# Side-chain replacements in a nanobody against a protein adenylyltransferase

The target is a protein adenylyltransferase from Thermoactinomycetaceae.

Target sequence: MTSKRLVQLMESPILGHFDLLHLQRIHWYLFQDVYEWAGQLRTETISKPPTVFCLPYFLRPQAERIFAELRSERYLTGLDAESFSDRAAYYLAEINMLHPFREGNGRAQREFIRCLGLNTGYEIDWYALDADAMLEAMIESAHRSRAKLVRMIQISLANEKPNAELIRFYRRN

Starting nanobody: DVQLQASGGGSVQAGGSLRLSCVASQNILSLDGIGWYRQVPGSQRERVALIQKKKISYAGSVEGRFTISRDNAKNSIYLQMNNLKPEDSAVYYCRAVKDRIYWGQGTQVTVSS

Folding the sequences together gives this model.
């Protein structure tokens, strides 16, 4: 069911304001047939050792901080491919440390960043990346450096410059 | 620095085949990604094929017709292009990612109807 819904989102992405609600709507859509709590913020402390994610009490304040920063950067519009990749990696890493759901964070956050890319005119192709390399990049972004994650996003870009047709495609839905 | 040297372009009739080569100045395994992009006049460069670790991917317009491969001993990647169509006419570029993005010189592919 989740794989089918990811395919549907490629054809008809979820529109939103690139805020916590938008991320929650993506998660709900992906997992509505799998989890009764789809789209809901967790109330549990979670970790994937050695990574400890945001404490539940701080989820909303930290989400508000992250998404206010994104808004202040005009949702990464107007950036060249290298700058877009660097900033997209930053937000992907920040949302990953937020980890707002009990399960399914990875797929929801990647789809959120993919939508952000489409809105700026960049097509991110997550399926072009080796899964183990991507996991390693995400782990390193939490503990050492985002450098690998920046490179993963750079590699994943299907186009060099903003594509107005991608922007029209995204916003039409 | 990574230097990339592409070759193998030329003219062919529709339905024909060509093989492009790209030689890298560094070990291909030391790169985070390497592949082929193409530029049709009036457009930007767009991805055609990519190798990232063990993962290989293609643009939808070429899937089933083009094959990317690598030869680590020769520090080279190749693009075998079969069943060529006029819309495949473009300048083809080799691209690598390491500390930053590196581009090779383009090689012209022209497919006549």
């Amino acid at each position: 069911m989740t794989s089918k819904r990811l395919v549907q989102l490629m054809e008809s992405p979820i529109l939103g304001h690139f805020d916590l609600l938008h991320l929650q709507r993506i998660h709900w859509y992906l997992f509505q047939d799998v989890y009764e709590w789809a789209g809901q913020l967790r109330t549990e402390t979670i970790s994937k050792p050695p990574t400890v994610f945001c404490l539940p009490y701080f989820l909303r304040p930290q989400a508000e901080r992250i998404f206010a920063e994104l808004r202040s950067e005009r949702y990464l519009t107007g950036l060249d491919a290298e700058s877009f990749s660097d900033r997209a990696a930053y937000y992907l890493a920040e949302i990953n440390m937020l980890h707002p759901f009990r399960e399914g964070n990875g797929r929801a956050q990647r789809e959120f960043i993919r939508c952000l890319g489409l809105n700026t005119g960049y097509e991110i192709d997550w399926y072009a990346l080796d899964a183990d390399a991507m996991l390693e990049a995400m782990i390193e972004s939490a503990h050492r450096s985002r450098a690998k994650l920046v490179r993963m996003i750079q590699i994943s870009l299907a186009n060099e410059k903003p594509n107005a047709e991608l922007i029209r495609f995204y916003r039409r839905n | 620095d990574v230097q990339l040297q592409a070759s193998g372009g030329g003219s062919v009739q529709a339905g024909g085949s060509l093989r492009l080569s790209c030689v890298a100045s560094q070990n291909i395994l030391s790169l985070d990604g390497i592949g082929w992009y193409r530029q049709v006049p009036g457009s930007q460069r767009e991805r055609v094929a990519l190798i990232q670790k063990k993962k290989i991917s293609y643009a939808g317009s070429v899937e089933g017709r083009f094959t990317i491969s690598r030869d680590n001993a020769k520090n080279s990647i190749y693009l075998q292009m079969n069943n060529l169509k006029p819309e495949d006419s473009a300048v083809y570029y080799c691209r690598a990612v390491k500390d930053r993005i590196y581009w090779g010189q383009g090689t012209q592919v022209t497919v006549s109807s």

Nothing here rests on binding measurements: every structure and outcome is a prediction.

## The binding loops around target Asp130 and Arg151

The first trial puts serine in place of the binder's Lys98 (each chain is numbered sequentially), a CDR3 residue that only grazes target Arg151. It scores level with the starting design, which remains the running best. Serine grazes the same arginine, suggesting the lysine side chain adds little. Binder Lys54 also gains a salt bridge to target Asp132, without evident benefit.

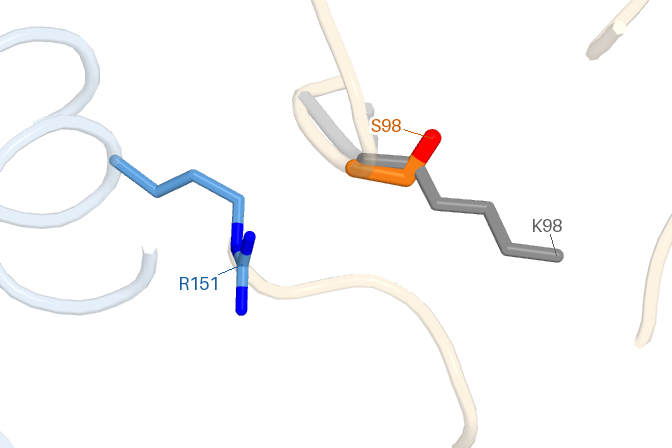
Serine (orange) in place of Lys98 (gray), with target Arg151 in blue. Here and below, any dashes link polar atoms that lie close in one sampled model; some don't hold up in repeat predictions, and the text doesn't count them.

Next comes leucine in place of Gln52 in CDR2. The glutamine lies against target Leu129, Met152 and Ile155 and hydrogen-bonds to the backbone of Asp130. This variant scores far below the running best and cannot be placed reliably on the target. Leucine might suit those hydrophobic neighbours, but its side chain cannot make the hydrogen bond, a likely cause.

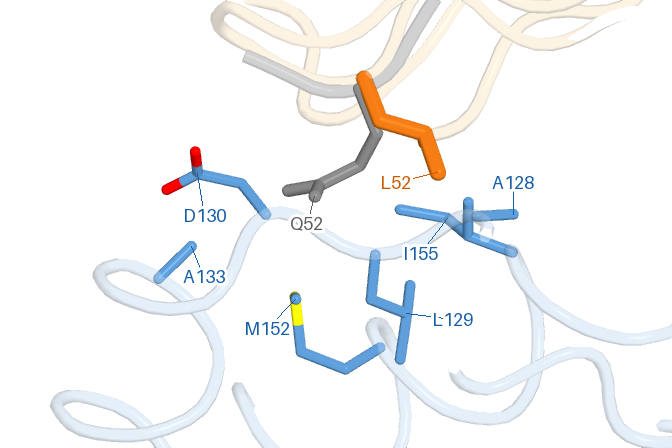
Leucine in place of Gln52, with target Leu129, Asp130, Met152 and Ile155.

Serine in place of Lys53 shortens a CDR2 side chain resting on target Asp130. The result scores above the running best and is carried forward. Serine keeps the contact, while binder Lys54 forms a salt bridge with target Asp132 and binder Asp32 shifts from target Arg151 to Ile155. That bridge also appeared in the first trial, so it does not explain the gain by itself.

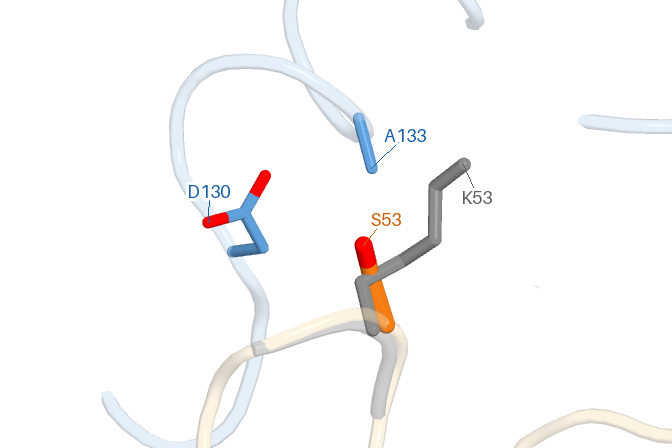
Serine in place of Lys53, with target Asp130 and Ala133.

In CDR1, serine goes in place of Leu29, which has no consistent target contact. The design scores about even with the running best and is not kept. Serine finds no steady partner either, so the position probably lies outside the interface.

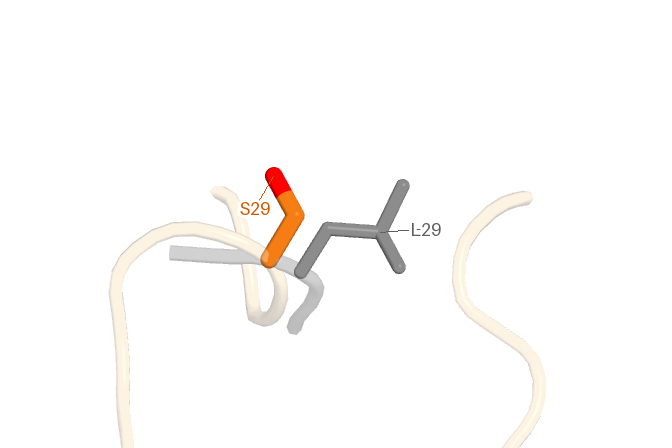
Serine in place of Leu29, with no target residue near enough to show.

Histidine in place of Gln52 revisits the contact with target Leu129, Met152, Ile155 and the Asp130 backbone. Scoring above the running best, it joins Ser53 in the design. Histidine preserves those interactions and also packs against Asp130, plausibly because its ring offers both a flat surface and hydrogen-bonding nitrogens. In the binder's framework, Gln44 and Arg45 add hydrogen bonds to the backbone of target Pro162 and Glu160, respectively.

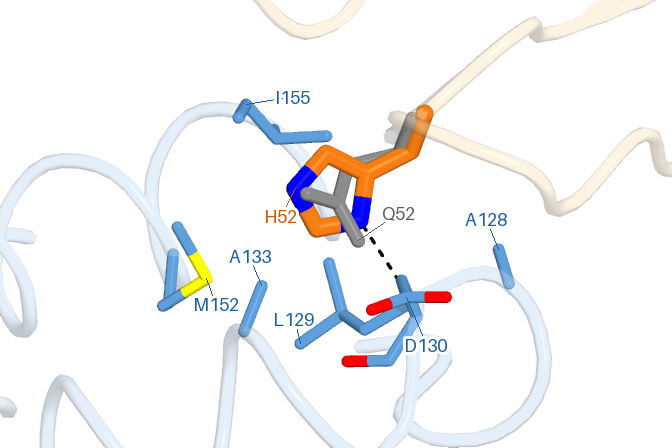
Histidine in place of Gln52, with target Leu129, Asp130, Met152 and Ile155.

The binder's Lys55, in CDR2, hydrogen-bonds to the backbone of target Tyr127 and lies along Tyr127, Leu129 and Asp130. With arginine in its place, the design scores about the same, so lysine stays. Arginine repeats these contacts and adds target Ala128; either long, positive side chain seems adequate.

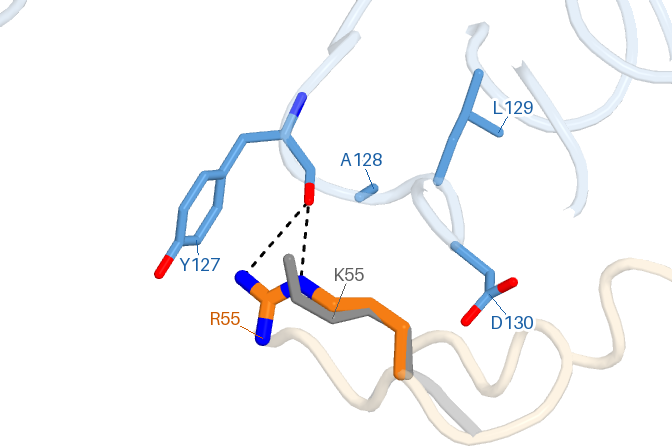
Arginine in place of Lys55, with target Tyr127 through Asp130.

## Facing the target helix around Ile155

Glutamate in place of Val97 alters a CDR3 residue seated against target Arg151, Gln154 and Ile155. It scores far below the running best, and no dependable binding arrangement emerges. Although glutamate could in principle pair with Arg151, burying a longer, charged group beside Ile155 probably costs more.

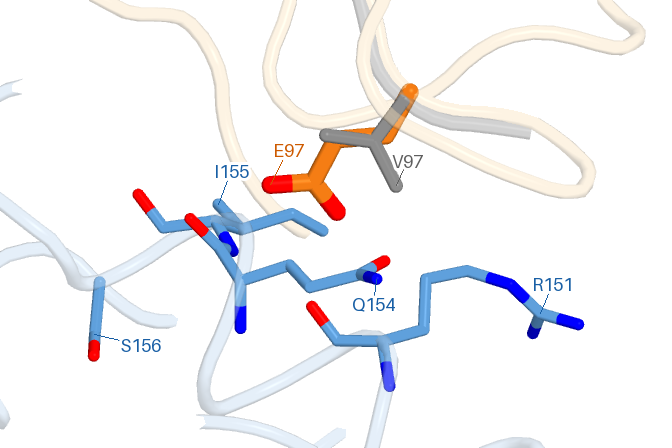
Glutamate in place of Val97, overlaid on the earlier design's pose, with target Arg151, Gln154 and Ile155.

The following trial puts phenylalanine in place of Gly33, a CDR1 residue that just brushes target Ile155. The variant scores far below the running best, with its position on the target left uncertain. There may be no room for a ring, or the loop may need a backbone shape that glycine allows.

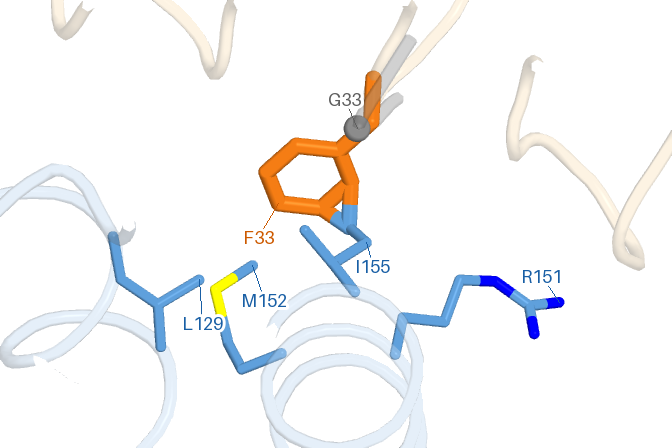
Phenylalanine in place of Gly33, with target Leu129, Arg151, Met152 and Ile155.

Threonine in place of the binder's Val97 exchanges a methyl for a hydroxyl beside target Arg151, Gln154 and Ile155. This scores far below the running best. Threonine holds Arg151 and Ile155 but loses Gln154, and binder Arg45 and Arg47 lose their backbone pairing with target Glu160 and Ala158. Since the shape hardly changes, polarity is the likely problem.

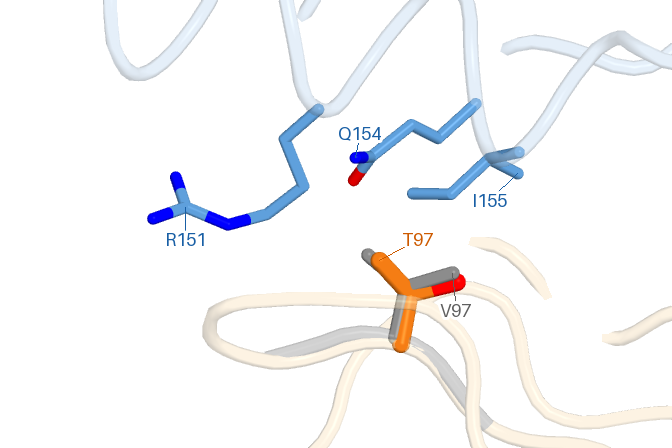
Threonine in place of Val97, with target Arg151, Gln154 and Ile155.

Valine in place of the binder's His52 removes the ring that contacts target Leu129, Met152 and Ile155 and bonds to the Asp130 backbone. The design scores far below the running best. Valine only skims the site, without the hydrogen bond, and binder Tyr37 loses its bond to the backbone of target Leu157. Together with leucine, this suggests position 52 needs reach and a polar group.

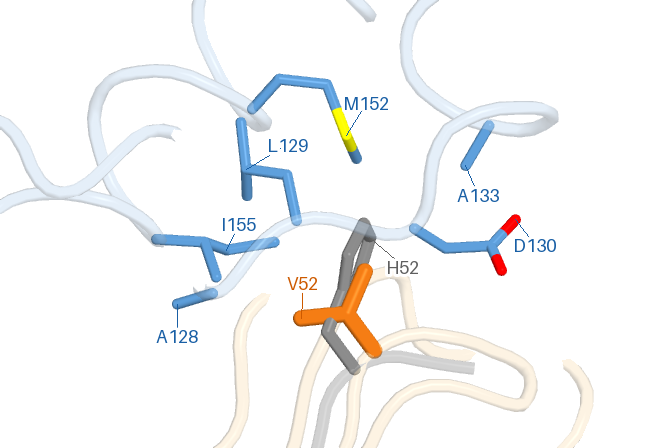
Valine in place of His52, with target Leu129, Asp130, Met152 and Ile155.

## CDR3 beside target Gln154 and Glu82

Phenylalanine goes in place of the binder's Arg95, which hydrogen-bonds to the backbone of target Gln154. The replacement scores far below the running best. The ring makes no lasting contact, and the framework bonds rearrange: binder Arg47 picks up the backbone of target Ile155 and Ser156, while binder Arg45 loses its backbone pairing with target Glu160. Arg95 may help hold the nanobody in register.

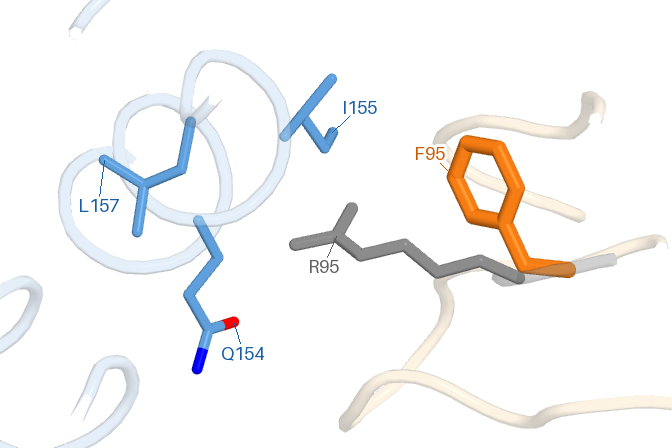
Phenylalanine in place of Arg95, with target Gln154, Ile155 and Leu157.

Valine in place of Ile101 trims a binder residue that touches target Glu82 and Gln154 and bonds to Glu82 through its own backbone. It scores below the running best. Valine retains only Gln154, and framework bonds to the backbone of target Glu160 and Pro162 drop away. Isoleucine's extra carbon probably helps seat CDR3 against Glu82.

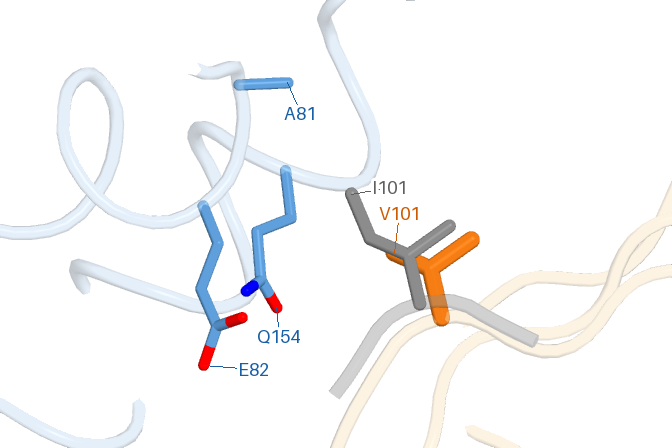
Valine in place of Ile101, with target Ala81, Glu82 and Gln154.

## Loop contacts along target Arg151 to Ile155

Tyrosine in place of Asp32 enlarges a CDR1 residue lying against target Arg151 and Ile155. This design scores far below the running best. Tyrosine touches only Arg151. Its bulk may fit poorly, and it lacks the negative charge that complements the arginine, though the contacts alone do not explain so large a drop.

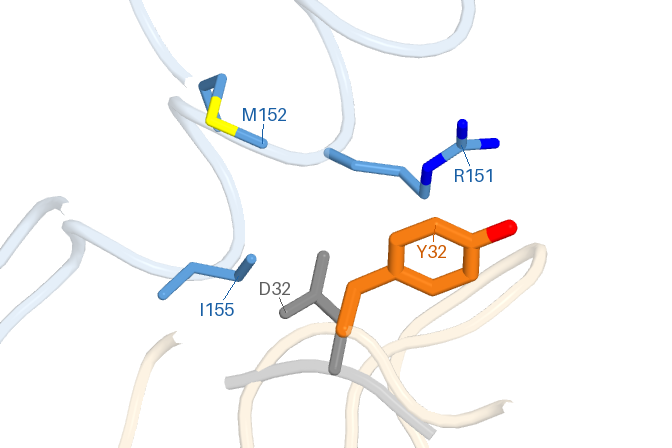
Tyrosine in place of Asp32, with target Arg151, Met152 and Ile155.

In CDR2, asparagine goes in place of Leu50, which rests on target Ala128 and Ile155. The variant scores on a par with the running best, and leucine stays. Asparagine scarcely reaches Ile155, but binder Lys55 takes up target Ala128 and binder Asp32 forms a salt bridge with target Arg151, perhaps compensating.

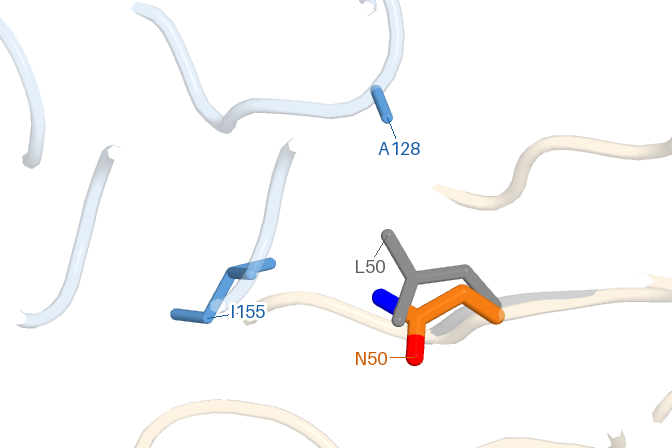
Asparagine in place of Leu50, with target Ala128 and Ile155.

Threonine in place of the binder's Arg95 puts a short polar group where arginine bonds to the backbone of target Gln154. It scores far below the running best. Threonine has no regular contact, and binder Tyr37 and Gln44 lose their bonds to target Leu157 and Pro162. As with phenylalanine, the missing feature seems to be a long hydrogen-bond donor.

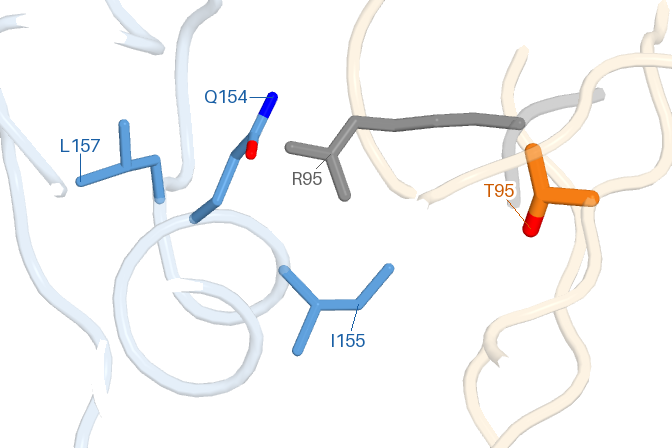
Threonine in place of Arg95, with target Gln154, Ile155 and Leu157.

Asparagine in place of the binder's Val97 brings an amide to valine's seat against target Arg151, Gln154 and Ile155. The result scores far below the running best. Of those contacts only Ile155 remains, and framework bonds to the backbone of target Leu157, Glu160 and Pro162 are lost. Like glutamate and threonine, asparagine is probably too polar here.

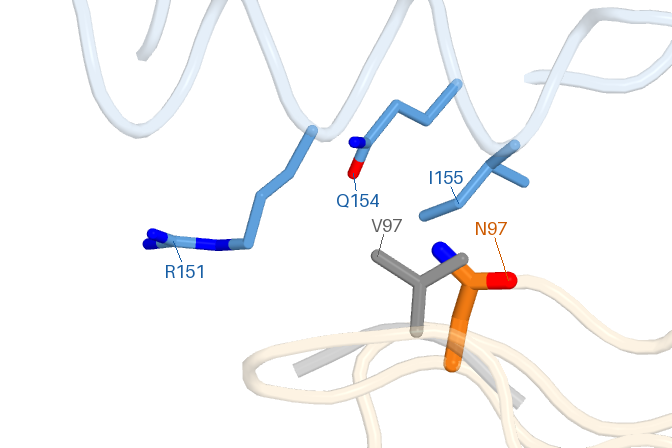
Asparagine in place of Val97, with target Arg151, Gln154 and Ile155.

## The whole interface

The best design carries histidine in place of Gln52 and serine in place of Lys53. It scores far above the start, with a confidently predicted interface.

Final sequence: DVQLQASGGGSVQAGGSLRLSCVASQNILSLDGIGWYRQVPGSQRERVALIHSKKISYAGSVEGRFTISRDNAKNSIYLQMNNLKPEDSAVYYCRAVKDRIYWGQGTQVTVSS

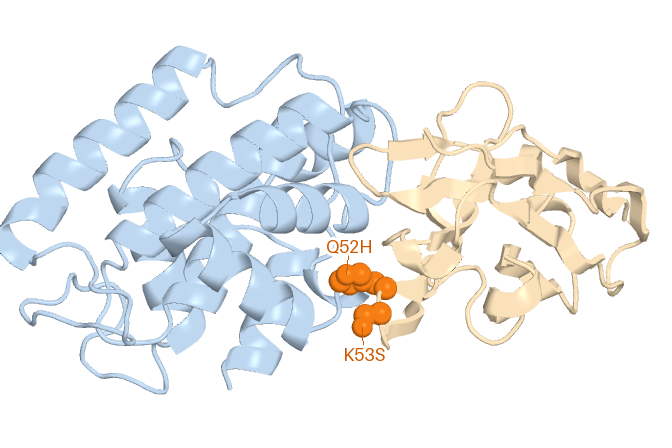
The final complex, with the target pale blue, the binder pale orange, and the changed side chains His52 and Ser53 as orange spheres.

The predictions favor a binder that combines close packing around target Ile155 with hydrogen bonds to the target's backbone. On the binder, that means a side chain at 52 that both packs and hydrogen-bonds, with histidine ahead of glutamine, plus a long donor such as arginine at 95 and compact, nonpolar valine at 97. Serine is preferred to lysine at 53, and isoleucine to valine at 101. Framework Tyr37, Gln44, Arg45, Arg47 and Trp103 line the target loop from Leu157 to Pro162 in the model, although no trial replaces them.

Binder positions 29, 50, 55 and 98 tolerate the replacements tried. The predictions argue against aliphatic residues at 52, polar or charged ones at 97, giving up arginine at 95, and large aromatic rings at 32 or 33.